The target is LolD, the ATP-binding subunit of a bacterial lipoprotein-releasing system. The site spans helices, loops and a little strand, where hydrophobic patches lie among charged side chains, many of them arginines.

Target sequence: MSTVLKLCNVSKRYSEQQNCVFSDVNLEIFKGEFVALIGNSGAGKSTLLHIAGLLEVPSQGKVIINNVQCSPESDKVRTKMRRSFLGFVYQSPNLLHELTVLENVMLPLRIAGNSFSQAKHQAIVTLCEVGLEGKVNQHISTLSGGEKQRVAFARAIVNHPNLLLADEPTGSLDPQMSETIFSIMYQNVKSKNLAALVATHNLALAKKADAVIELRNGILSKVDL

The starting design is a 63-residue minibinder with two helices: VDLEKMYAAADRVDEYIFQLELERGSNWLNVKKVAEIERELKEAAKELKEIWDIIEEELRRRQ

All structures here are computed, and every verdict on binding is a prediction from a modeled interface, not a measurement. Each design is compared with the parent sequence, meaning the best so far, and all edits are in the binder.

## Design 1: R24K

Binder R24, in helix 1, hydrogen-bonds to target N94. Can I make R24K without expecting to lose binding?

Result: Yes, predicted binding holds about steady, and the parent sequence stays. K24 only grazes target S92 and N94, which suggests that the lost hydrogen bond contributes little.

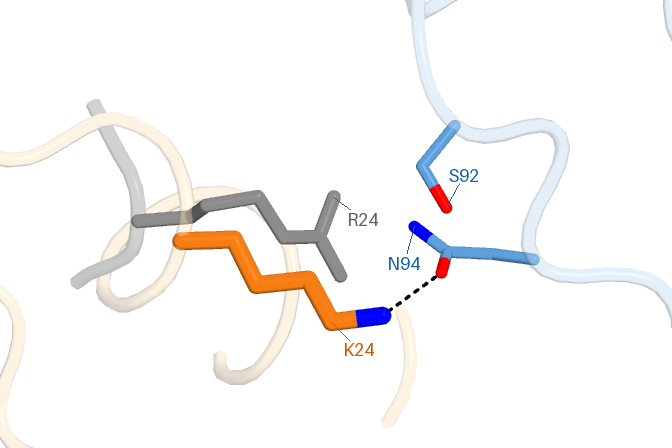
R24K near target S92 and N94, with the old side chain gray, the new one orange and target residues blue. Dashes in these pictures mark polar contacts in a single prediction; the text counts only contacts that most of the models share.

## Design 2: G25A

Binder G25, in helix 1, just brushes target H50. Does G25A leave predicted binding unchanged?

Result: No, predicted binding goes up, and G25A joins the parent sequence. A25 still makes little contact, while binder E21 switches its hydrogen bond from target N94 to H50 and sits near the like-charged D167. Alanine may help by steadying the helix.

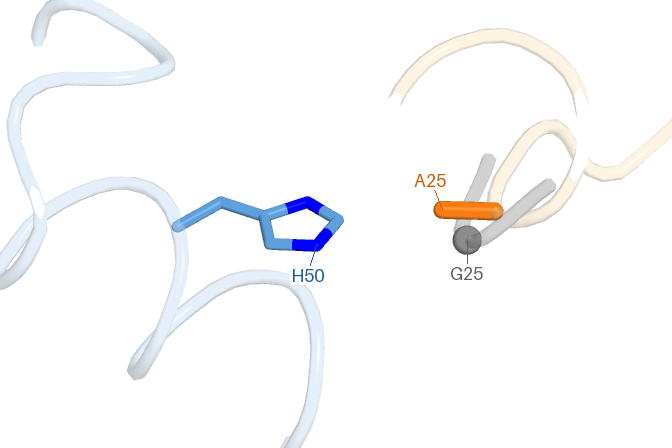
G25A beside target H50.

## Design 3: V13I+E56Y

Binder V13, in helix 1, rests on target L96. Binder E56, in helix 2, lies against target F116, near the negative E103. With V13I+E56Y, is modeled binding tightened or loosened?

Result: Loosened, by the look of the model, so neither edit is kept. The binder cannot be placed reliably. Either larger side chain might crowd the interface, but their effects cannot be separated.

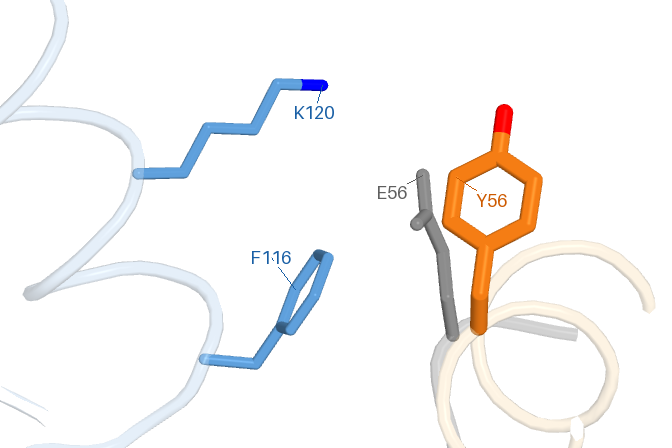
E56Y with target F116 and K120.

## Design 4: E21V+A45S

Binder E21, in helix 1, hydrogen-bonds to target H50 and touches Y90, close to D167. Binder A45, in helix 2, nestles against target L96 and E98. Is predicted binding lost with E21V+A45S?

Result: Yes, predicted binding declines sharply, and the pair is dropped. No dependable pose emerges. Valine cannot make glutamate's hydrogen bond, and serine adds polarity beside a leucine, so either could be responsible.

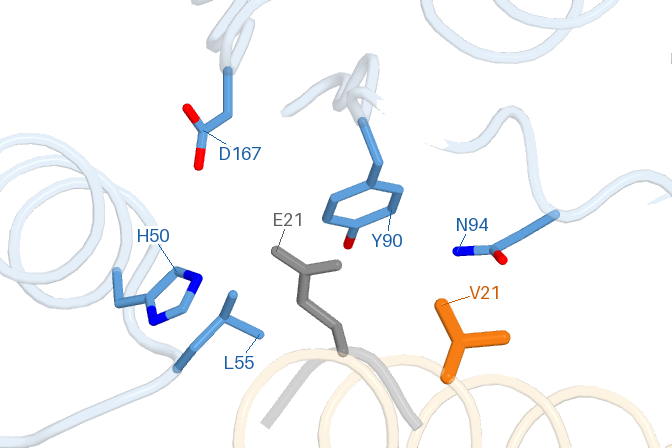
E21V laid onto the parent's pose, among target H50, L55, Y90, N94 and D167.

## Design 5: E21D

Binder E21 reaches target H50 and Y90, and aspartate carries the same charge on a shorter side chain. Can I make E21D without expecting to lose binding?

Result: No, binding is predicted to drop, so E21 stays. The pose is uncertain, but charge alone seems insufficient. Glutamate's reach, which valine also lacks, may be what counts.

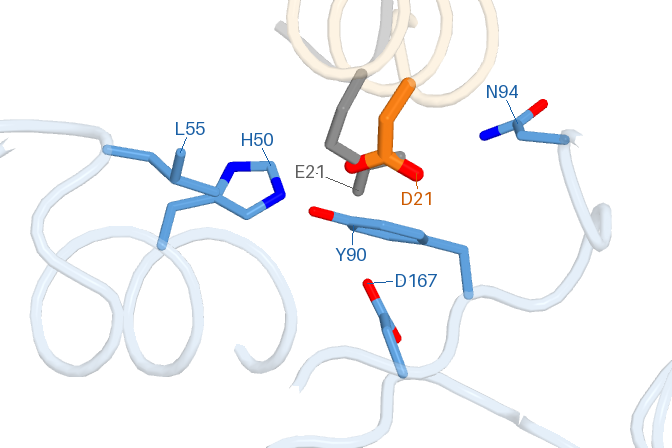
E21D among target H50, L55, Y90, N94 and D167.

## Design 6: A25D

Binder A25 lies at the edge of contact with target H50. Does A25D leave predicted binding unchanged?

Result: No, predicted binding goes far down, and alanine remains. The model finds no convincing placement. Aspartate favors helices less than alanine does, and its charge may be costly to shield from water here.

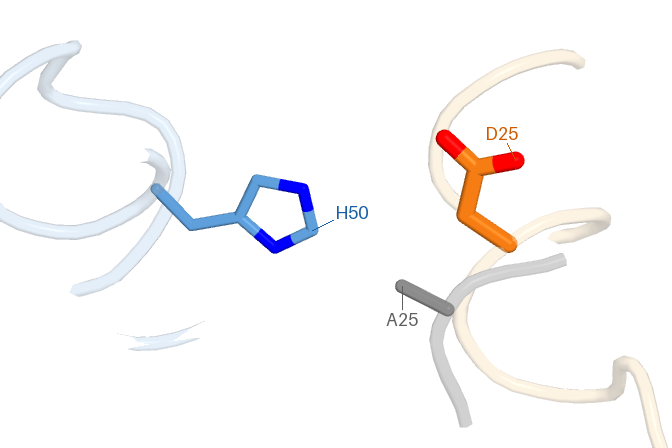
A25D laid onto the parent's pose, beside target H50.

## Design 7: I17G

Binder I17, in helix 1, lightly contacts target Y90, N94, L96 and R155. With I17G, is modeled binding tightened or loosened?

Result: Greatly loosened, according to the prediction, so I17 is retained. The binding geometry becomes unclear. Glycine probably leaves a gap and makes the helix more flexible, so light contact need not make a residue dispensable.

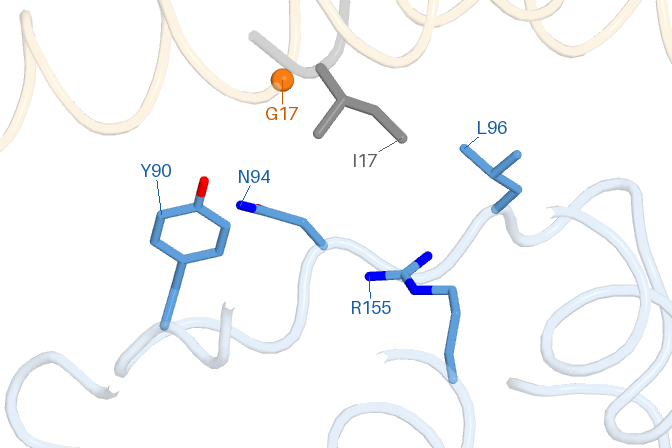
I17G with target Y90, N94, L96 and R155.

## Design 8: K46N+E56F

In helix 2, binder K46 leans on target E98, and binder E56 meets target F116 near E103. Is predicted binding lost with K46N+E56F?

Result: Yes, predicted binding falls steeply, and both edits are discarded. There is no trustworthy pose to inspect. Removing a positive charge beside target E98 could hurt, as could an aromatic ring at binder position 56, as in design 3, but neither is tested alone.

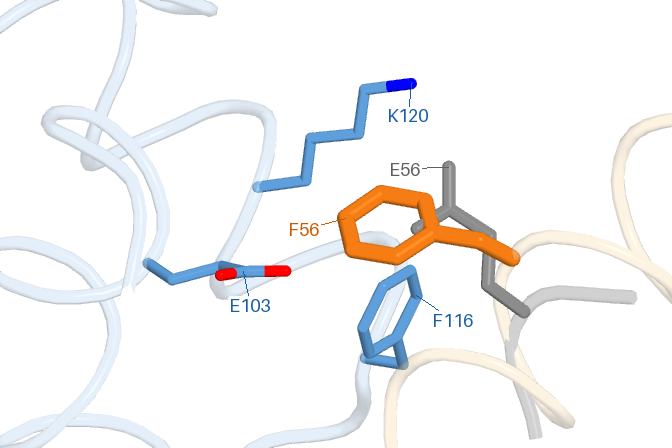
E56F with target E103, F116 and K120.

## Design 9: D11E+E50R

Binder D11, in helix 1, forms a salt bridge with target R83, while binder E50, in helix 2, has no lasting target contact. Can I make D11E+E50R without expecting to lose binding?

Result: Yes, binding is predicted to improve, and both edits enter the parent sequence. E11 keeps the bridge and also lies against target R83. R50 finds no steady partner, and binder K49 loses its packing against target E103. Longer reach at position 11 may help, but so might the charge reversal at 50.

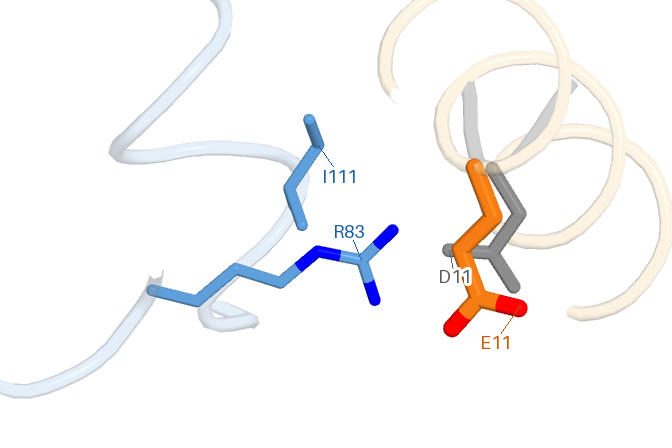
D11E with target R83 and I111.

## Design 10: I55W

Binder I55, in helix 2, skims target R110. Does I55W leave predicted binding unchanged?

Result: No, predicted binding goes down, so I55 stays. W55 settles against target F116, and binder K49 regains its packing with target E103. However, binder E11, L22 and K46 lose theirs with target R83, H50 and E98, respectively. The bulky ring seems to win local contact at the expense of the wider fit.

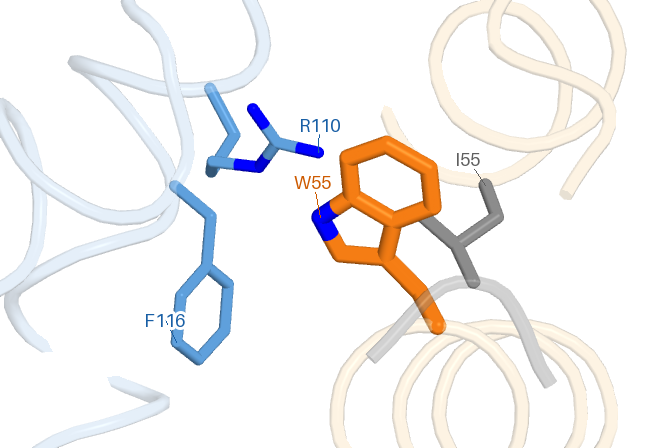
I55W with target R110 and F116.

## Design 11: A45S

In the current parent sequence, binder A45 sits against target E98. With A45S alone, is modeled binding tightened or loosened?

Result: Much loosened in the model, and the edit is rejected. No reliable arrangement appears, perhaps because a hydroxyl fits poorly in this close contact or serine weakens the helix. A45S could therefore account for design 4, leaving the effect of E21V unknown.

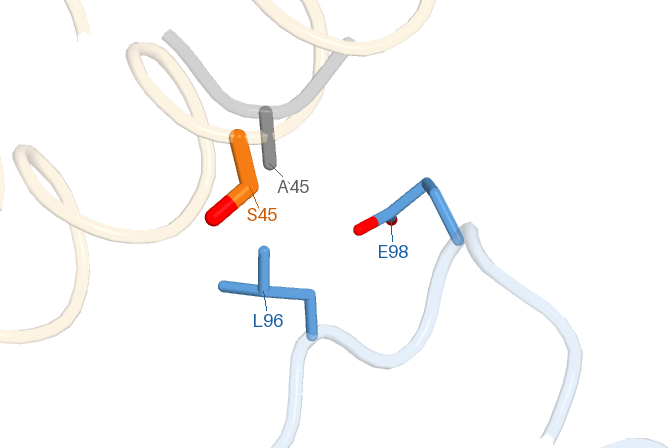
A45S with target L96 and E98.

## Design 12: D14E

Binder D14, in helix 1, makes a salt bridge with target R83 and contacts I111. Is predicted binding lost with D14E?

Result: No, there is a large predicted gain, and D14E joins the parent sequence. The pose shifts, with E14 lying against target L107 and R110 and forming a salt bridge to the latter. Binder Y7, I17 and F18 gain packing with target F116, L96 and R83, respectively, while binder M6, A10 and E11 lose theirs. The longer acid plausibly anchors a better overall fit by reaching target R110.

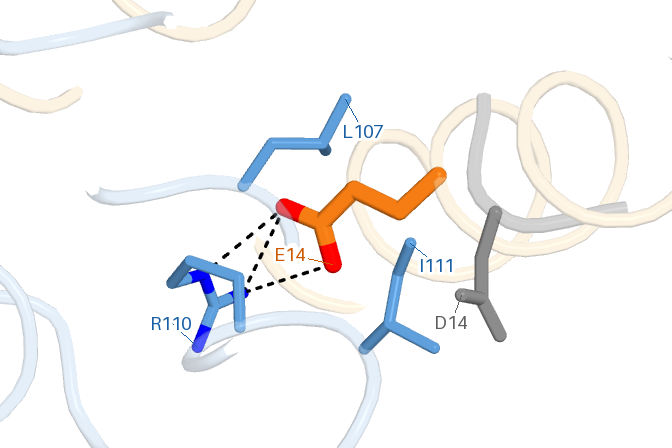
D14E with target L107, R110 and I111, the old binder laid onto the new pose.

## Design 13: K49L

Binder K49, in helix 2, lies along target L99 and E103 and pairs with the charge of E103. Can I make K49L without expecting to lose binding?

Result: No, predicted binding drops heavily, so K49 remains. The pose is unresolved. Leucine offers hydrocarbon surface but no charge, pointing to the salt bridge as the likely loss.

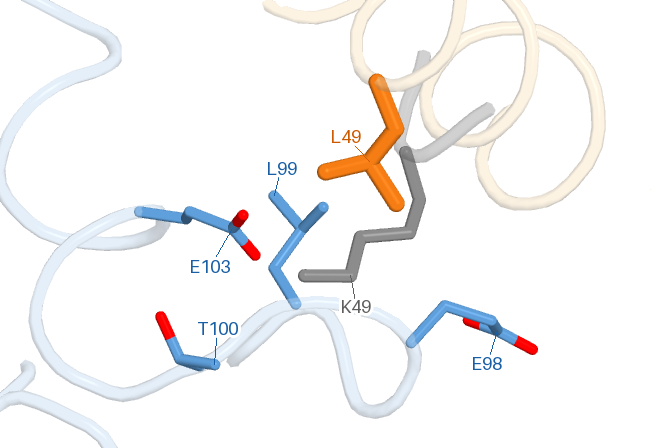
K49L with target E98, L99, T100 and E103.

## Design 14: Y7A

Binder Y7, in helix 1, now rests against target F116. Does Y7A leave predicted binding unchanged?

Result: No, predicted binding goes down a long way, and Y7 is kept. A7 scarcely reaches target R110 and I111. The pose shifts, restoring the earlier contacts of binder M6, A10 and E11, while E14 loses its hold on target L107 and R110. Binder Y7 and E14 apparently support the newer pose together.

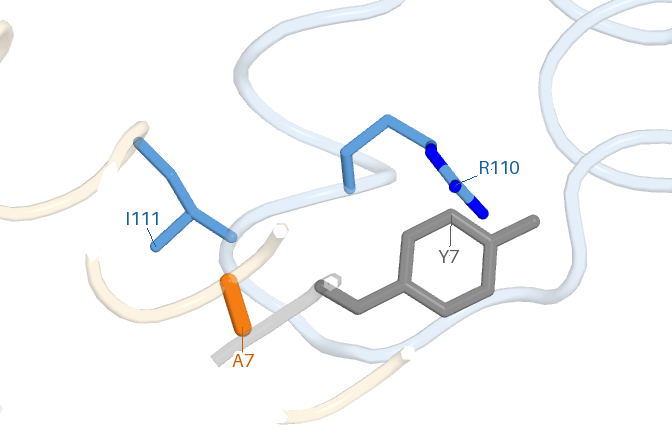
Y7A with target R110 and I111, the old binder laid onto the new pose.

## Design 15: F18Y

Binder F18, in helix 1, presses against target R83 and I111. With F18Y, is modeled binding tightened or loosened?

Result: Seemingly neither, as the prediction is about the same, and the parent sequence stands. Y18 has the same partners, suggesting that the ring does the work and the hydroxyl is merely tolerated.

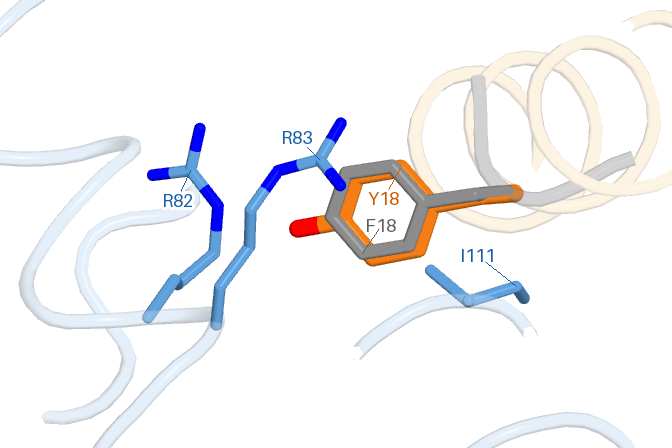
F18Y with target R82, R83 and I111.

## Which design comes out best?

Design 12, carrying D11E+D14E+G25A+E50R, is predicted to bind far better than the start, and its interface is modeled with confidence.

Final sequence: VDLEKMYAAAERVEEYIFQLELERASNWLNVKKVAEIERELKEAAKELKRIWDIIEEELRRRQ

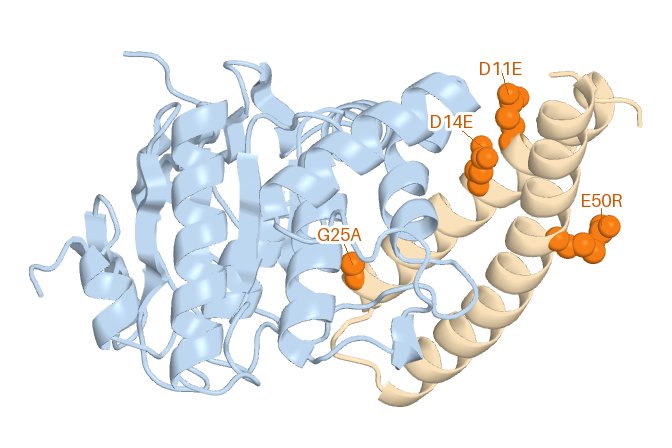
The final complex, with the target pale blue, the binder pale orange and side chains that differ from the start as orange spheres.

## What does this target want from a binder?

On binder helix 1, the predictions favor tyrosine at 7 against target F116, together with glutamate at 14 reaching target L107 and R110. They also favor isoleucine at 17 on target L96, phenylalanine or tyrosine at 18 against target R83 and I111, and alanine at 25 beside target H50 and L55. Glutamate is preferred to aspartate at 21, and in the final model it pairs with target R155. Position 24 accepts arginine or lysine, at least in the earlier pose, while E11 and R50 are supported only as a pair.

On helix 2, they favor alanine at 45 against target L96 and E98, and lysine at 49 paired with target E103. The final model also places binder W52 across target M106, L107, R110 and F116, binder E15 against target R83, and the binder's loop residue W28 on target H50, though no edit tests these.

The predictions argue against shortening the side chains at 7, 14, 17 or 21, putting aspartate at 25 or serine at 45, removing the charge at 49, or placing tryptophan at 55. Aromatic residues at 56 are also suspect, although they appear only alongside other edits.